# Designing an antibody Fv against ribosomal protein uS8

This site on bacterial small ribosomal subunit protein uS8 posed a mixed chemical problem. Loop leucines and a strand tyrosine offered nonpolar surface, threonine, asparagine and backbone groups offered hydrogen bonds, and lysines and arginines carried positive charge. One antibody had to accommodate all three.

Target sequence: MNTDPIADFLTRVRNASSARKKVVEIPASNTKKAMTKILFEKGYISNYKFEEDDKQGVIKIALKYNPSTKTPAITKLQRISSPGLRKYSNSKELPRVLNGLGIAIVSTSKGVVTDKEARTQNIGGEVLCYVY

Starting Fv: VH: DVQLQESGPSLVKPSQTLSLTCSVTGDSENGPIISWIRKFPGNRLEYMGYVFFSGRTKYNPSLKSRISITRDTSKNQYYLDLNSVTTEDTATYYCANANLDYWGQGTLVTVSA VL: DIVLTQSPATLSVTPGNSVSLSCRASQSIIDDLHWYQQKSHESPRLLIKAADELASGIPSRFSGSGSGTDFTLSINSVETEDFGMYFCQQAYTFPLTFGGGTKLEIK

Here is the predicted structure of the unmutated complex.
Amino acid sequence: MNTDPIADFLTRVRNASSARKKVVEIPASNTKKAMTKILFEKGYISNYKFEEDDKQGVIKIALKYNPSTKTPAITKLQRISSPGLRKYSNSKELPRVLNGLGIAIVSTSKGVVTDKEARTQNIGGEVLCYVY
Amino acid sequence: DVQLQESGPSLVKPSQTLSLTCSVTGDSENGPIISWIRKFPGNRLEYMGYVFFSGRTKYNPSLKSRISITRDTSKNQYYLDLNSVTTEDTATYYCANANLDYWGQGTLVTVSA
Amino acid sequence: DIVLTQSPATLSVTPGNSVSLSCRASQSIIDDLHWYQQKSHESPRLLIKAADELASGIPSRFSGSGSGTDFTLSINSVETEDFGMYFCQQAYTFPLTFGGGTKLEIK
């Protein structure tokens, strides 16, 4: 059915943000949960919650907007690695998104981290997406 | 590639608002991400802040609440307003892209009575 | 804010000789350090990205090295067009900050 669950996650967040929705619900996975935590820690979403259901669970994301201009906190979510063409990088060659103004989310042997975290730990991984 | 050009007054009186425009060409349909940087006499550079095409901004805390960066996406123009200027705000002002590899020519703004 | 300290403030060199310029960060920035050249009446020009990656169109006589807190820009066989100001800039944390600059001048 869905051959790229991470692309689905990013698309649901992107579409909900573009439609100015307050909350988006996404089927959970460990990778998606880790990505959600990064989005929160980096200020791209206002809150999140992991809820149990009779399957894999649900991620609820409270989207973040400027209260006066209503501009979304997320400008772009770009899928980088895909099942049809995986994108890997060592720690030195990890991309720098917009001179540090954005982030890359990287799946590593130590977990899902930002490009800056991966460089700090001197580890590489699969570049999942850019956020800015 | 982008091309950037600053414009605005070269002289501003203390306590007034310094207002500059960055005109941008050659960018994609998503619009550029624009940074403002200034260079003081004595060659000190200060990163002032940025604005995304979406309107999202972030400002150097050193400028406190004096700074505002806005844009008009229909004109592909980006604006810097700096309130309550003093002579210490005399500098050459640049706009640049997010990666700081494309810069405008810079415009000198002098703040004096 | 991360403070970048450049040394020397001024460096006099005879064309054809090689030089090294120093940039020291107040905390580790890993390799998130960039180098710019600015000649009189011009805008800054990116030379080196991420401590050691040569920017597009920059001559190979320029090179960068270092990590953590100590970084070096090297110019092998300085040419007359190389005289001017050199700045380092960190991209590790916001706000982005610049060093105080090194003036490269003819001896």

All structures and binding changes here were computed, not measured. Binder residues carry H: for the heavy chain or L: for the light chain, target residues have no prefix, and numbering is sequential along each chain. Each candidate was built on the current lead, initially the starting Fv, and compared with it.

## H:A98P

The bottom line on H:A98P was no real change in predicted binding. Alanine in CDR-H3 had rested against L98. Proline kept that contact and added a backbone hydrogen bond to N99, but this brought no clear benefit, and the mutation was not kept.

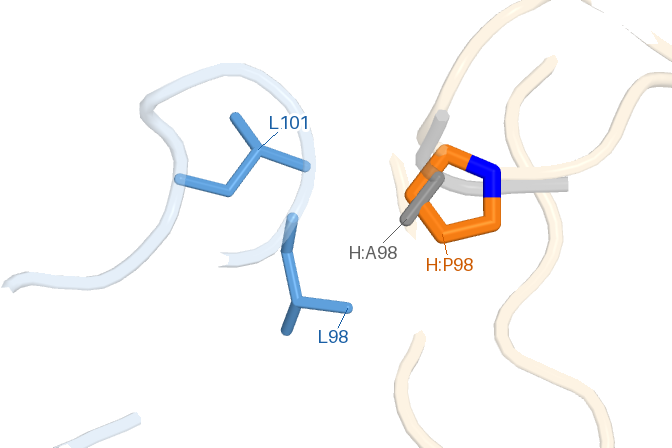
H:A98P near L98 and L101, with the old side chain gray, the new one orange and target residues blue. Dashes in these pictures mark polar contacts in a single prediction; some don't hold up in repeat predictions, and the text doesn't count them.

## H:R56K

Where H:R56K was made, predicted affinity was preserved. Arginine in CDR-H2 had lain against A73; lysine did likewise and also hydrogen-bonded to its backbone. Either long, basic side chain apparently suited the position, and arginine stayed.

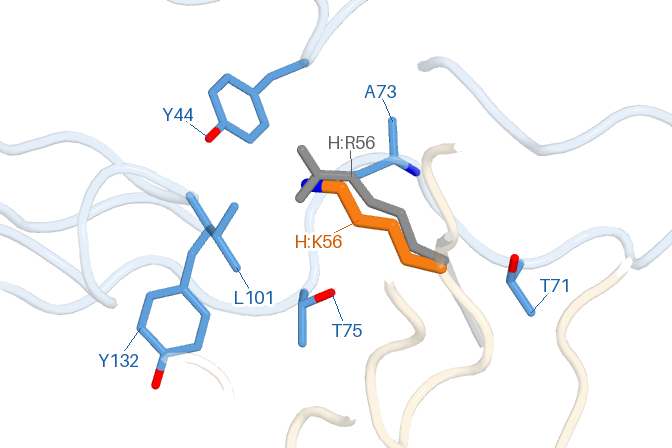
H:R56K near A73 and T75.

## L:Q89Y

Against the current lead, L:Q89Y lost heavily on predicted binding. The CDR-L3 glutamine had only grazed N99, and the candidate could not be placed reliably on the target. A bulky ring at the base of this loop may have disturbed the surface receiving N99.

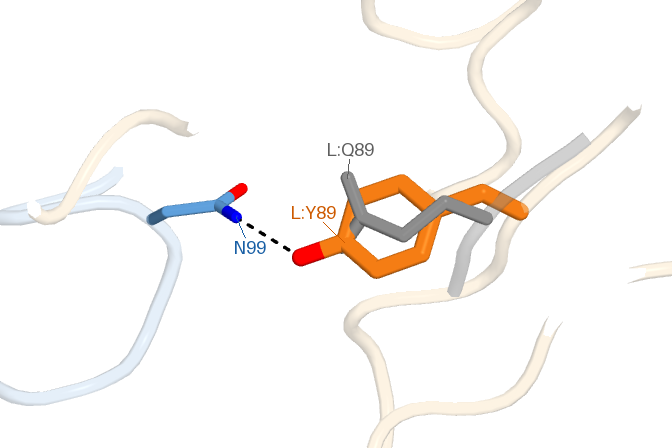
L:Q89Y near N99.

## L:I30Y and L:A50Q

Predicted affinity after L:I30Y and L:A50Q stood far below that of the current lead. L:I30 in CDR-L1 had packed against helix residues R119 and T120, while L:A50 in CDR-L2 brushed R96. Both replacements were larger, so crowding was plausible, but no dependable complex emerged and neither could be blamed alone.

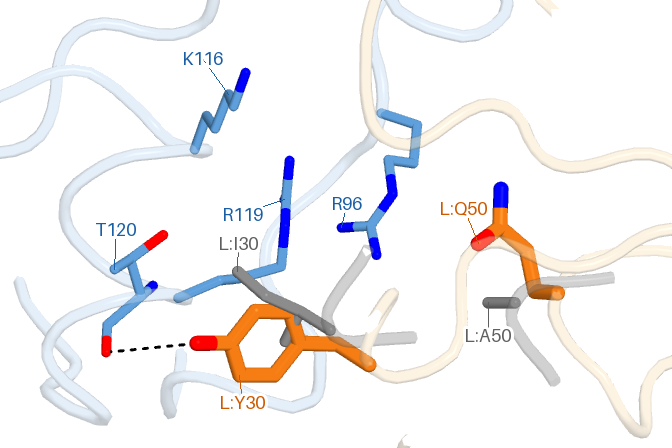
L:I30Y and L:A50Q near R96, R119 and T120.

## H:L100I, L:Y92F and L:T93S

When H:L100I, L:Y92F and L:T93S were introduced, modelled binding was sharply weakened. L:Y92 had leaned on K116 and hydrogen-bonded to it through its own backbone, while H:L100 and L:T93 only skimmed N99 and K116, respectively. The candidate's placement was uncertain, and the old contacts did not explain why such conservative changes cost so much.

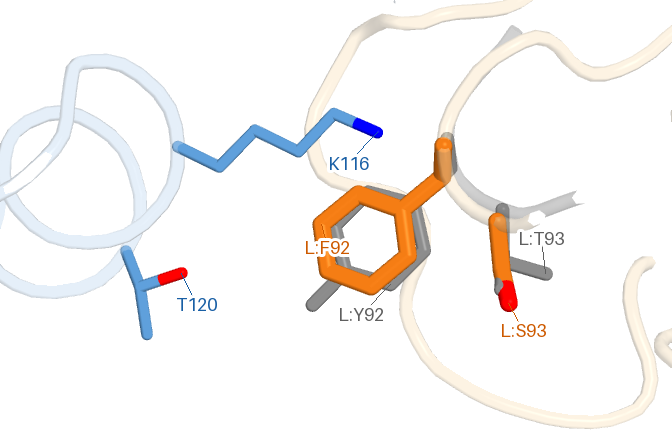
L:Y92F and L:T93S near K116 and T120.

## L:Y92L

For L:Y92L alone, the bottom line was poorer predicted binding, with no trustworthy pose. Leucine could in principle have kept the backbone bond to K116, but it lacked tyrosine's ring and hydroxyl. A branched, wholly nonpolar side chain may have been a poor neighbour for that lysine.

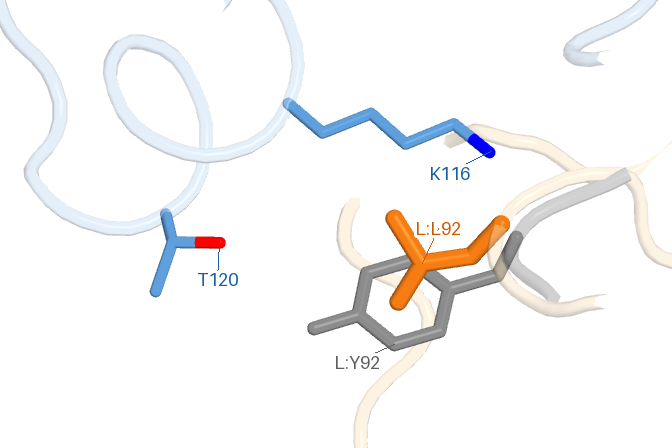
L:Y92L near K116 and T120.

## H:F52Y, H:S54T and L:I30Y

Where H:F52Y, H:S54T and L:I30Y were combined, predicted affinity fell steeply. H:F52 had nestled against T75, L98 and Y132, H:S54 had hydrogen-bonded to T75, and L:I30 had met R119 and T120. An added hydroxyl, methyl or ring could each have upset a close fit, and no reliable structure distinguished among them. L:I30Y had now featured in two large losses, though never alone.

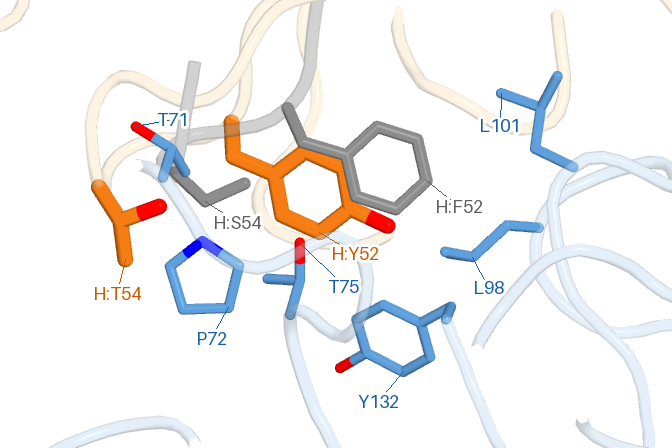
H:F52Y and H:S54T near T75, L98 and Y132.

## H:I33Y and H:R56Y

Against the current lead, H:I33Y with H:R56Y was predicted to bind much more weakly. The rings replaced a CDR-H1 isoleucine touching L98 and the flexible arginine beside A73. Added bulk or lost charge might have been responsible, but the binding geometry remained unresolved.

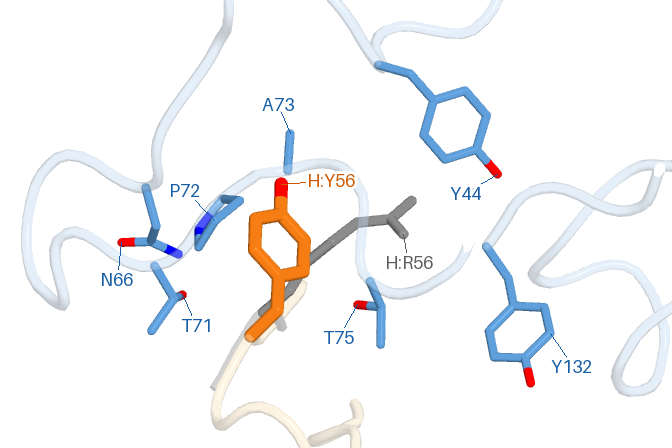
H:R56Y near P72, A73 and T75.

## H:F53P, L:I30V and L:Y92E

Computed affinity after H:F53P, L:I30V and L:Y92E stood far below the current lead's, without a convincing pose. H:F53 had no consistent target contact, although proline could have reshaped CDR-H2. Valine shortened the side chain facing R119 and T120, and glutamate replaced the ring beside K116. Offering that lysine an opposite charge was not enough in this combination.

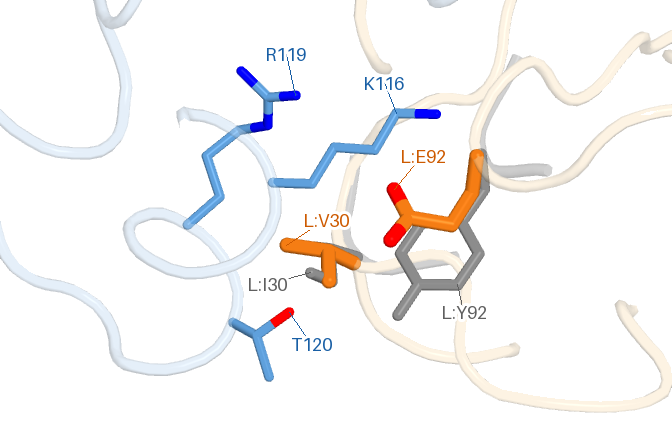
L:I30V and L:Y92E near K116, R119 and T120.

## H:N99Y

When H:N99Y was introduced, predicted binding was essentially unchanged. The CDR-H3 asparagine had hydrogen-bonded to the backbone of target N99. Tyrosine bonded to the backbone of L98 instead and lay against both residues. One backbone partner seemed about as good as the other, and asparagine was retained.

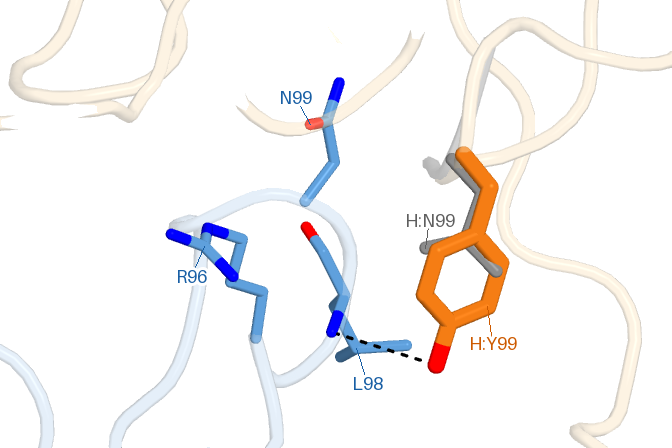
H:N99Y near R96, L98 and N99.

## H:Y50N, H:S54Q and L:Y92Q

The bottom line on H:Y50N, H:S54Q and L:Y92Q was improved predicted binding, and this candidate became the current lead. H:N50 in CDR-H2 scarcely reached L101, which the tyrosine had packed against, but L:F94 now met that leucine. H:Q54 preserved serine's hydrogen bond and packing with T75. L:Q92 kept the backbone bond to K116 without the ring's packing, so an aromatic was not essential there.

Elsewhere, H:F52 lost touch with L98, and L:D32 lost its salt bridge to R119. The interface may have settled into a better overall fit, but no single mutation could be credited.

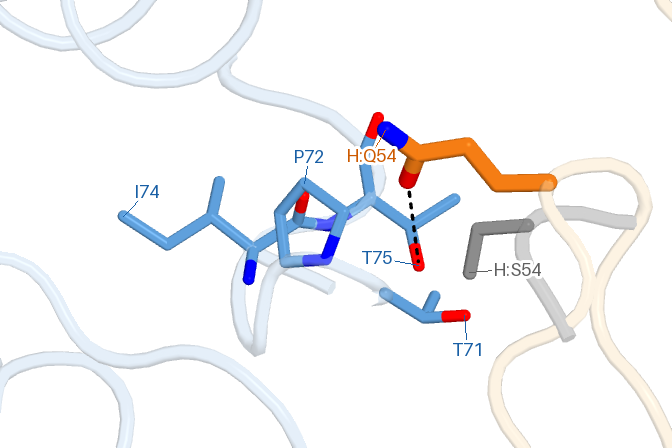
H:S54Q near I74 and T75.

## H:N30W and L:A50W

Where H:N30W and L:A50W were made, predicted affinity dropped sharply. H:N30 in CDR-H1 had made glancing contact with K76, and L:A50 now sat against R96. Tryptophan can stack on basic side chains, but room may have been lacking at either position. No secure binding arrangement was found.

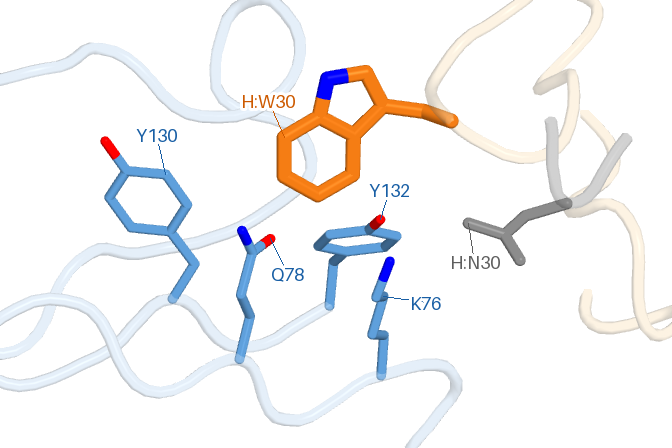
H:N30W, overlaid on the earlier design's pose, near K76 and Y132.

## H:Q54F and L:H34E

Against the current lead, H:Q54F with L:H34E lost by a wide margin on predicted binding, and its pose was doubtful. Phenylalanine could not supply glutamine's side-chain hydrogen bond to T75. Glutamate replaced a CDR-L1 histidine lightly touching R96 and N99, perhaps burying an unpaired charge. Either could have accounted for the loss.

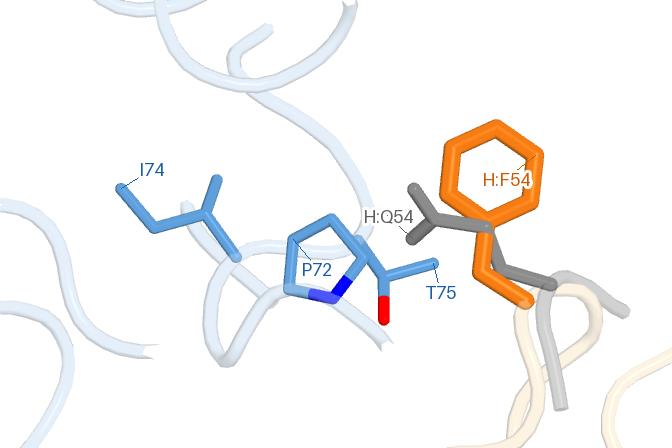
H:Q54F near P72, I74 and T75.

## H:A98P

Predicted affinity after H:A98P stood above that of the current lead, and the mutation was carried forward. As before, proline kept alanine's contact with L98 and added a backbone hydrogen bond to N99. This time H:N50 also closed onto L101, while L:A50 stopped packing against R96. Proline may have steadied CDR-H3 in a shape that paid off only alongside the mutations already adopted.

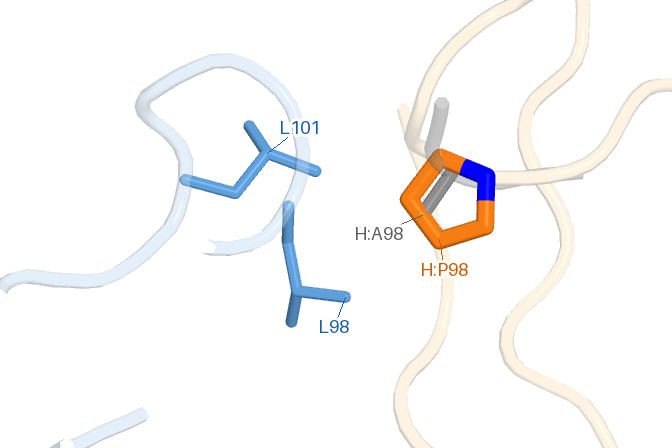
H:A98P near L98 and L101.

## H:Q54N

When H:Q54N was introduced, predicted binding improved, giving a new lead. In the preceding lead, glutamine had touched T75 but no longer hydrogen-bonded to it. Asparagine kept the contact, restored the bond and added another to the backbone of I74. The shorter amide probably matched the spacing of these partners better, outweighing the loss of a backbone bond from L:A91 to K116.

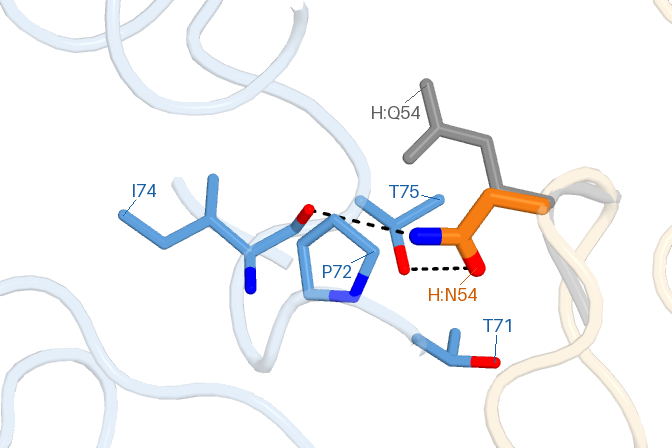
H:Q54N near I74 and T75.

## H:R56K

The bottom line on H:R56K in this background was that predicted binding was unaffected. Arginine by now both packed against A73 and hydrogen-bonded to its backbone. Lysine reproduced those interactions, and arginine remained in place.

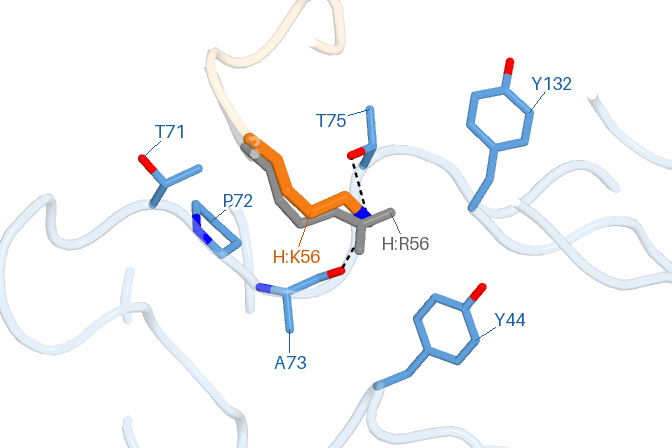
H:R56K near P72, A73 and T75.

## H:G31I and H:I33A

Where H:G31I and H:I33A were made together, predicted affinity climbed, and both were kept. Position H:31 made no lasting target contact as either glycine or isoleucine, and H:A33 gave up the isoleucine's packing on L98 and Y132. The intervening H:P32 took over both contacts, and H:F52 returned to L98. Less bulk at H:33, less flexibility at H:31, or both may have let CDR-H1 reseat itself.

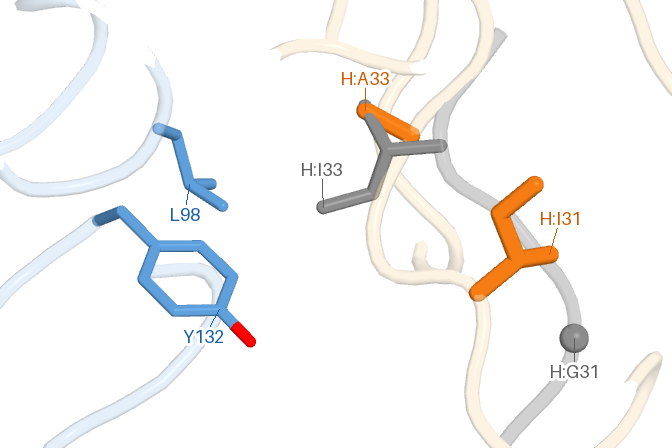
H:G31I and H:I33A near L98 and Y132.

## The resulting design

That candidate was the best overall, with a confidently modelled interface and much better predicted binding than the start. It carried H:G31I, H:I33A, H:Y50N, H:S54N, H:A98P and L:Y92Q.

Final Fv: VH: DVQLQESGPSLVKPSQTLSLTCSVTGDSENIPAISWIRKFPGNRLEYMGNVFFNGRTKYNPSLKSRISITRDTSKNQYYLDLNSVTTEDTATYYCANPNLDYWGQGTLVTVSA VL: DIVLTQSPATLSVTPGNSVSLSCRASQSIIDDLHWYQQKSHESPRLLIKAADELASGIPSRFSGSGSGTDFTLSINSVETEDFGMYFCQQAQTFPLTFGGGTKLEIK

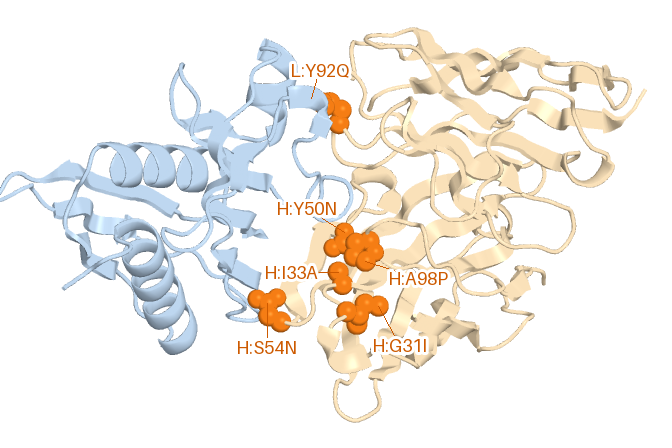
The final complex, with the target pale blue, the binder pale orange and side chains that differ from the start as orange spheres.

## What this target wants

The predictions favored close nonpolar packing around L98, L101 and Y132. H:F52 touched all three, supported by H:P32 and H:P98 at L98 and by L:F94 and the compact H:N50 at L101. H:F53 extended the aromatic contact across T75, K76 and Y132.

Along A73 to T75, they favored well-spaced hydrogen bonds, from a short amide at H:54 and arginine or lysine at H:56. Target N99 was held by the backbone of H:P98, by L:A91 and by H:99, where asparagine and tyrosine served about equally.

The basic residues were met mainly by the light chain. Carboxylates at L:D31, L:D32 and L:D52 paired with K92 and R96, L:I30 packed against R119 and T120, and the backbone of the neutral, polar L:Q92 bonded to K116.

The clearest things to avoid were tyrosine at L:89 and leucine at L:92, each unfavorable alone. Larger side chains at L:30, L:50 and H:33, and a ring at H:54, were suspect but appeared only in combinations. Overall, the predictions favored keeping the existing salt bridges to K92 and R96 and refining the fit with compact side chains over adding aromatic bulk.